A tryptophan sits on one strand of the target, a DUF2958 domain-containing protein, amid a surface of aromatic, aliphatic and acidic side chains. The variants below come from an 83-residue minibinder modelled against this site. All structures and binding effects described here are computed, and none has been measured.

Target sequence: MQLLTKELVKRFAKIGRQETVIDPIVVAKFFNPTGAGTWYATEYDPETKIFFGFVSIFGDENDEWGSFSLEELESYRGNFGLGIERDLYFGEKHIHEVAPQSRFK

Starting binder: SNASLVPATPEEAKIFIEIIRIKLKRLRELAAKKELSGAAKIQVNTSIRAVRRLMRKLNLGAPDDPEVKAILAEAKEVLKLHQ

Predicted starting complex, target first:
């Protein structure tokens, strides 16, 4: 499936940087439908194609704020050859609502 | 984002050192495996980027702190395991 649309790129650009925001808006949520990993993207740089956000791959002490690339997500193949998907029904939510542990990372 | 390279404050430096330690423990564990799952490979890349970002903030904010010097040296050694 297409992970990033022109509409999402415009939305990331309109929201801009959120590093000083205590409870930033998650613009897009990506997830692995066949295994571990959820990526809550709050920022995207279209020049480098790098997201910034909260990354919960295994749901443990290694959950982290960090950067991840569009290429890494698009190139991933899990069970049955399925890739990472975008949650089409997520909308936009604040990170503390969907990943409260992010406050302590 | 490049604008996110704000120097670490002294209080933040203590927190960032602990975060780096957790990441380095995991990175050592993953470097010892013969093969990594796809999810673990993504975790390695994300953790390396996170460690490098925190290293830069520590070096900008508290470069002369002995604990900062020690964790930066350890981080450099662990990151070599992943090239």
């Amino acid at each position: 499936m297409q992970l990033l649309t022109k509409e999402l790129v415009k939305r990331f650009a309109k929201i801009g940087r959120q590093e000083t925001v205590i409870d930033p808006i998650v613009v897009a949520k990506f997830f692995n439908p066949t295994g571990a990993g959820t990526w809550y993207a709050t920022e995207y740089d279209p020049e480098t194609k790098i997201f910034f956000g909260f990354v919960s791959i295994f749901g443990d002490e290694n959950d982290e704020w960090g950067s991840f690339s569009l290429e890494e997500l698009e190139s991933y193949r899990g069970n049955f050859g399925l890739g990472i998907e975008r949650d089409l029904y997520f909308g936009e939510k604040h990170i503390h609502e969907v990943a409260p542990q992010s406050r302590f990372k | 984002s490049n604008a996110s390279l704000v120097p670490a404050t002294p209080e933040e430096a203590k927190i960032f050192i602990e975060i780096i330690r957790i990441k380095l423990k995991r990175l050592r564990e993953l470097a010892a495996k013969k093969e990594l799952s796809g999810a673990a490979k993504i975790q390695v890349n994300t953790s390396i980027r996170a460690v490098r970002r925190l290293m830069r903030k520590l070096n900008l904010g508290a470069p002369d702190d002995p604990e900062v010097k020690a964790i930066l040296a350890e981080a450099k050694e662990v990151l070599k395991l992943h090239q």

Each variant is made from the best design so far, and substitutions always refer to the binder.

## Q43→R

Binder Q43 lies in helix 2, with no assignable contacts because the starting design has no reliable placement on the target. In the presence of Q43→R, predicted binding appears diminished. The variant cannot be placed either, leaving the decline unexplained. Glutamine stays.

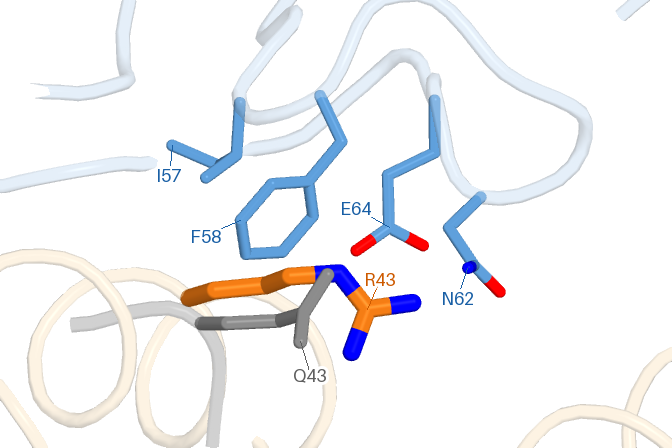
Q43→R, with the old side chain in gray, the new one in orange, and target I57, F58, N62 and E64 in blue. In every panel, a dashed line is a polar contact in that particular model; the text counts only contacts that most of the models share.

## A39→M

Binder A39, a turn earlier in helix 2, likewise has no defined partners. Relative to the starting design, A39→M is predicted to strengthen the association. The binder now settles into place, with methionine against target N32, W39, I57 and Y76. A long, flexible, nonpolar side chain probably fills a largely hydrophobic patch that alanine cannot reach. M39 is carried forward.

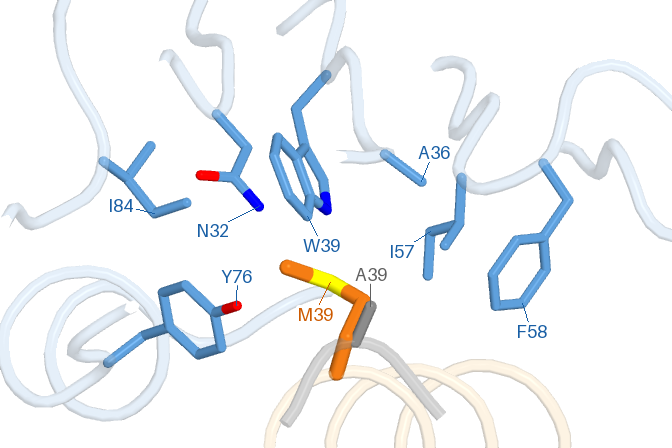
A39→M among target N32, W39, I57 and Y76.

## M39→Y

Binder M39 rests against target N32, W39, I57 and Y76. After M39→Y, predicted binding is far worse than that of the best design so far. The complex loses its defined arrangement, perhaps because a rigid ring cannot fit where methionine bends. Methionine stays.

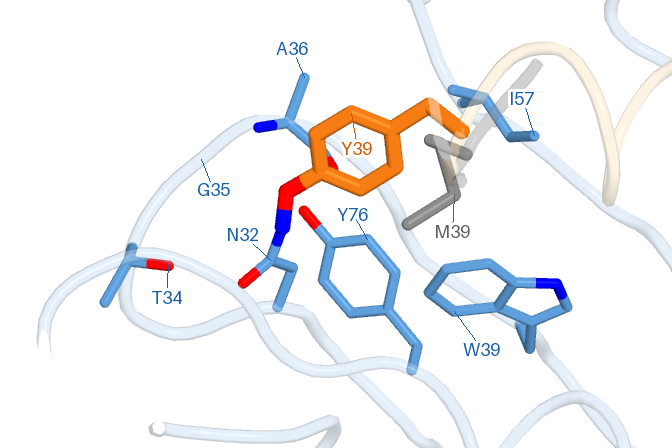
M39→Y beside target N32, W39, I57 and Y76.

## G38→L/I42→N

In binder helix 2, G38 grazes target Y76, while I42 lies against target E72 and Y76. Modelled engagement by the G38→L/I42→N variant wanes sharply, and no dependable placement remains. Leucine may crowd the tyrosine, or asparagine may remove useful nonpolar contact, but the effects cannot be separated. Neither is kept.

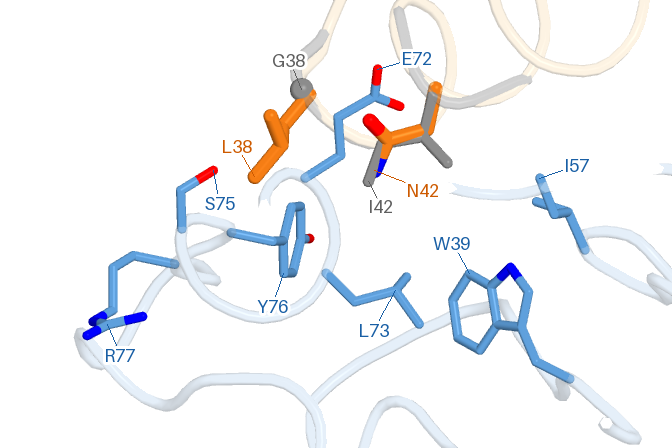
G38→L/I42→N laid onto the earlier design's pose, with target W39, I57, E72 and Y76.

## I42→V

This substitution trims one carbon from binder I42, the neighbour of target E72 and Y76. With I42→V, predicted binding weakens. Valine only brushes target W39 and I57, and binder N45 leaves target E72, although binder R53 gains target F52. Isoleucine's extra reach seems useful, and it is retained.

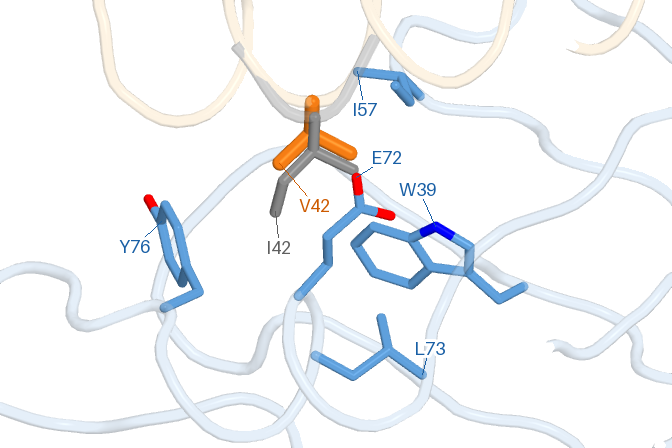
I42→V near target W39, I57, E72 and Y76.

## R26→K/M39→A

Binder R26, in helix 1, touches target N62, and binder M39 occupies the patch around target W39. In the presence of R26→K/M39→A, predicted binding appears greatly diminished. The binder again lacks a settled position. Losing methionine is a plausible cause, given the earlier comparison with alanine, but the lysine's share is unknown. Both are dropped.

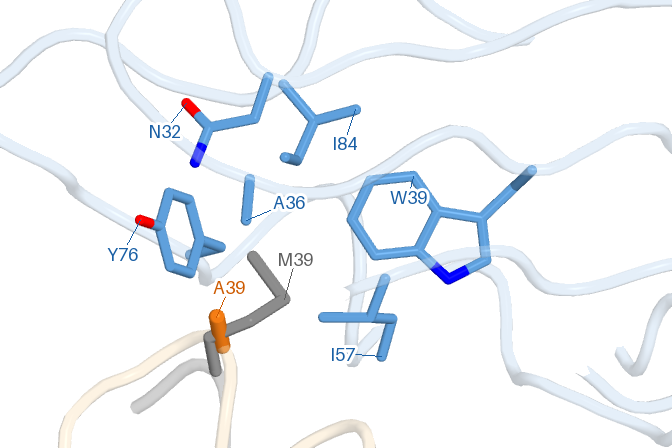
M39→A with target N32, W39, I57 and Y76.

## R49→H

Binder R49, in helix 2, contacts target S67 and forms a salt bridge with target E72. Relative to the best design so far, R49→H weakens the modelled association. Histidine meets target F52, G66 and S67, hydrogen bonding to the serine's side chain and backbone. Binder T46 and R53 gain contacts too, but the salt bridge disappears, and binder Q43 and N45 lose target F58 and E72, respectively. Together these losses may outweigh the gains. Histidine is not kept.

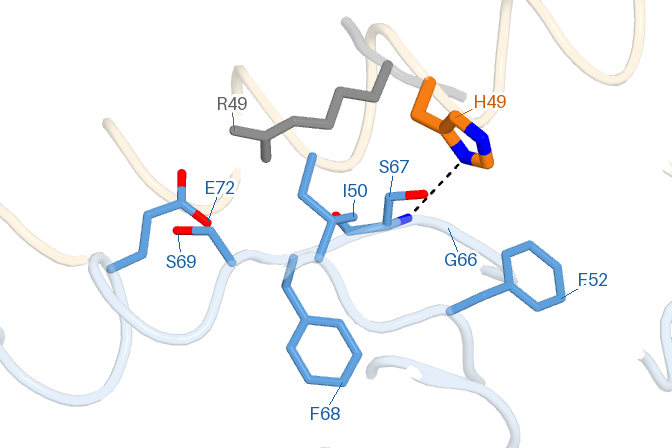
R49→H beside target F52, G66, S67 and E72.

## S4→E

Binder S4, in the N-terminal loop, lightly touches target E19. After S4→E, predicted binding is about on par with that of the best design so far. Glutamate skims target R17 instead, probably too loosely to profit from the opposite charge. The substitution is not carried forward.

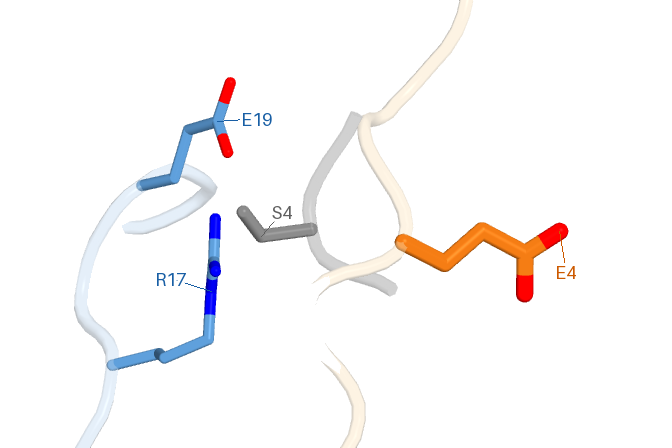
S4→E with target R17 and E19.

## M39→Q

Glutamine is a polar replacement of similar length for binder M39, which contacts target N32, W39, I57 and Y76. Computed engagement by the M39→Q variant wanes. Glutamine touches target I57, F58 and Y76 and hydrogen bonds to the tyrosine, but gives up N32 and W39. Although binder I42 now reaches target W39 and I57, the patch seems to prefer nonpolar methionine, which stays.

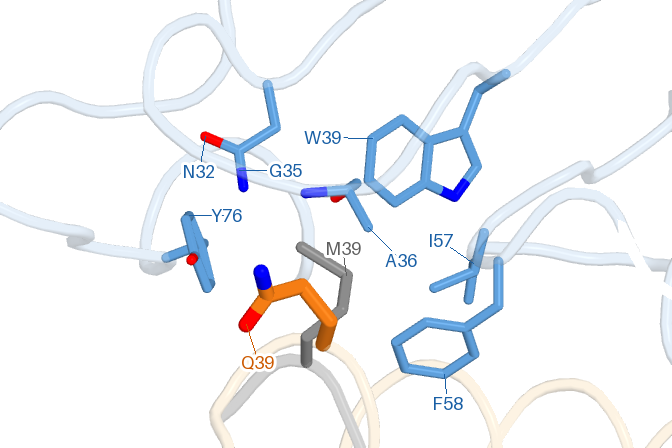
M39→Q among target W39, I57, F58 and Y76.

## K23→E

Binder K23, in helix 1, forms a salt bridge with target E64. With K23→E, predicted binding weakens greatly. No trustworthy arrangement emerges, plausibly because the charge reversal turns attraction into repulsion along an acidic stretch of the target. Lysine stays.

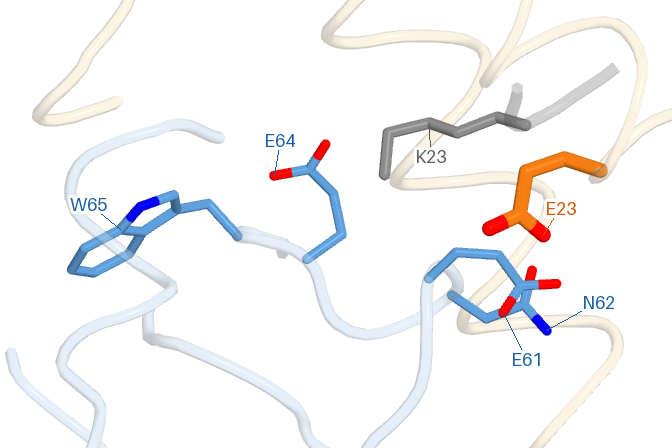
K23→E near target E61, N62, E64 and W65.

## T46→I

Binder T46, in helix 2, sits against target V55 and E64. In the presence of T46→I, predicted binding appears essentially unaffected. Isoleucine keeps both partners and adds target F68. Binder V6 and R53 gain target E19 and F52, respectively, while binder Q43 loses target F58. The changes may roughly cancel, and threonine is retained.

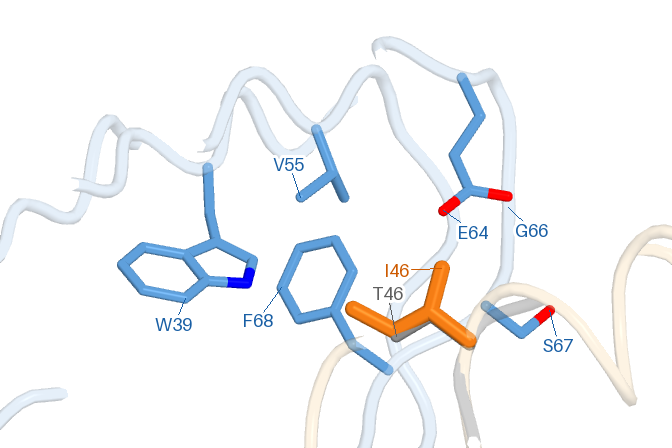
T46→I with target V55, E64 and F68.

## S4→G/I19→Q

Binder S4 grazes target E19, and binder I19, in helix 1, grazes target K105. Relative to the best design so far, S4→G/I19→Q greatly strengthens the predicted association. The new residues make only faint contacts, G4 with target R17 and E19, and Q19 with target F104.

Nearby, however, binder V6 now lies against target E19 and hydrogen bonds to it through its own backbone, while binder I15 meets target F104. Glycine may free the loop to settle, or glutamine may help seat helix 1. Neither can be credited alone, and both are carried forward.

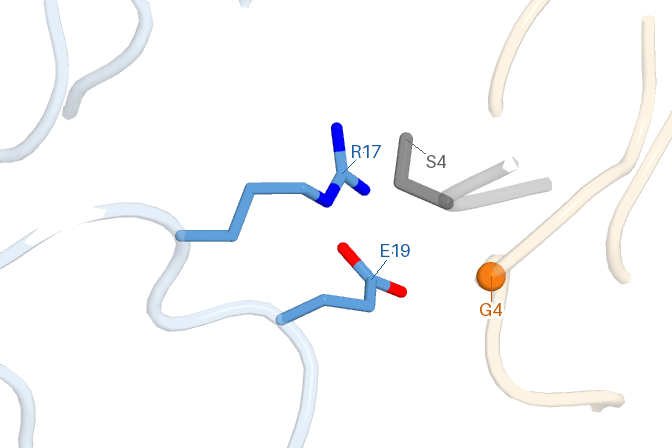
S4→G with target R17 and E19.

## L5→V/K23→L

Binder L5, in the N-terminal loop, brushes target E19, while binder K23 lies along target E64 in a salt bridge. After L5→V/K23→L, predicted binding is far worse than that of the best design so far. Valine has no lasting partner, and leucine hardly reaches E64. Binder R26 picks up the salt bridge and hydrogen bonds to target N62, but binder V6 loses its hydrogen bond, and binder I15 and F16 part from target F104 and K105. Both the missing charge and a disturbed loop could contribute. Neither substitution is kept.

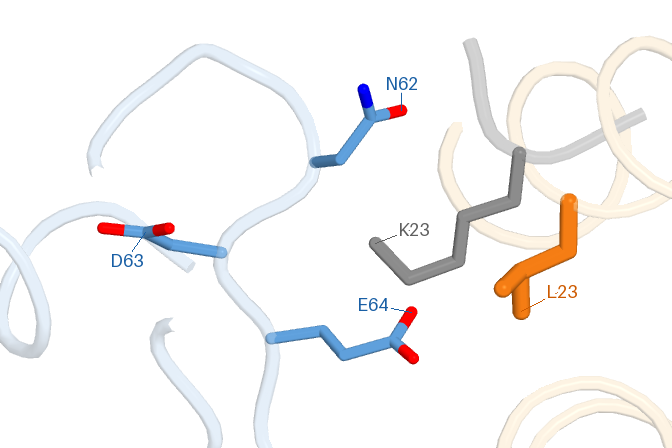
K23→L beside target N62, D63 and E64.

## L5→N

Here binder L5, in light contact with target E19, changes alone. Modelled engagement by the L5→N variant wanes. Asparagine finds no stable partner, binder V6 releases target E19, and binder I15 loses target F104. Leucine may therefore help position its neighbours despite making little contact itself. It stays.

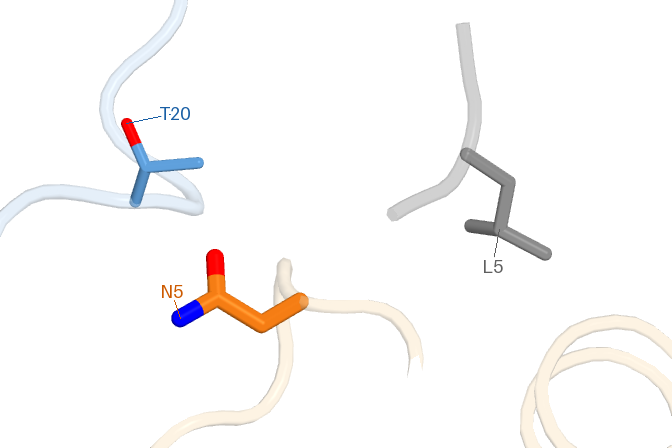
L5→N near target T20, with the old binder laid onto the new pose.

## G38→K

Binder G38 just reaches target Y76 from helix 2. With G38→K, predicted binding holds roughly steady. Lysine rests against the tyrosine, while binder N45 loses target E72, possibly an even trade. The position appears to have room for a flexible side chain, but glycine is retained.

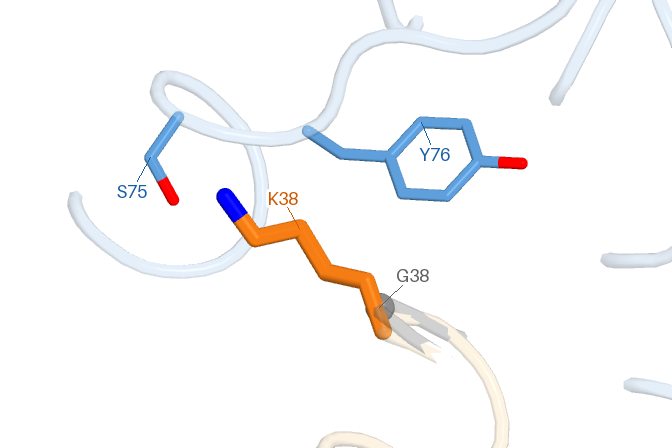
G38→K beside target S75 and Y76.

## R49→S

In the best design so far, binder R49 touches target S67 and hydrogen bonds to its backbone, without the earlier salt bridge. In the presence of R49→S, predicted binding appears enhanced. Serine preserves both interactions. Binder T46 gains target G66 and a hydrogen bond to the S67 backbone, while binder F16 loses target K105.

A small side chain may let helix 2 sit closer to the strand. Histidine brought the same T46 contacts in an earlier design yet fared worse, so those alone do not explain the gain. S49 is carried forward.

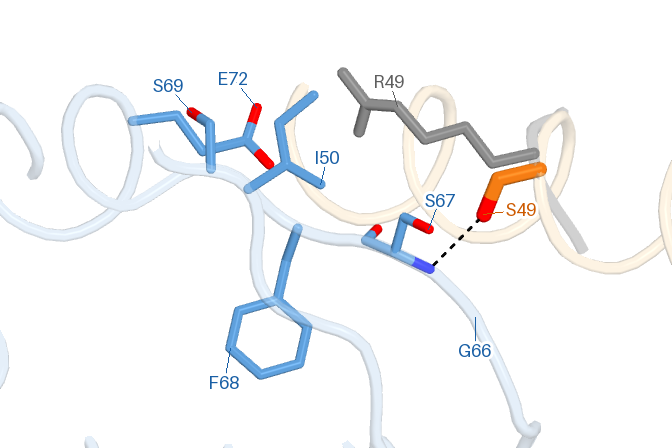
R49→S with target G66, S67 and E72.

## The resulting design

The best design overall carries S4→G/I19→Q/A39→M/R49→S. It is predicted to bind far better than the start, with a confidently modelled interface.

Final binder: SNAGLVPATPEEAKIFIEQIRIKLKRLRELAAKKELSGMAKIQVNTSISAVRRLMRKLNLGAPDDPEVKAILAEAKEVLKLHQ

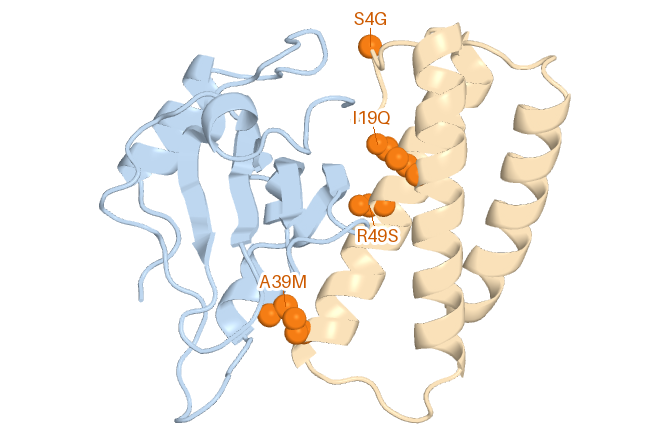
The whole final complex, with the target in pale blue, the binder in pale orange, and side chains that differ from the start as orange spheres.

## What this target wants

The predictions favor a helix that covers the target's hydrophobic patch, with flexible, nonpolar M39 against target W39, I57 and Y76, and I42 against target E72 and Y76. Further along, they favor small, polar serine at binder position 49, which joins T46 in hydrogen bonding to the backbone of target S67. Position 46 also tolerates isoleucine.

On helix 1, the favored design places positive K23 opposite target E64, and nonpolar I15 and F16 against target F104. Its N-terminal loop offers backbone hydrogen bonds to target R17 and E19, and it fares best with L5 retained and the G4/Q19 pair present.

The predictions argue against a tiny, polar or bulky aromatic residue at binder position 39, a shorter side chain at 42, arginine at 43, histidine at 49, asparagine at 5 and a negative charge at 23.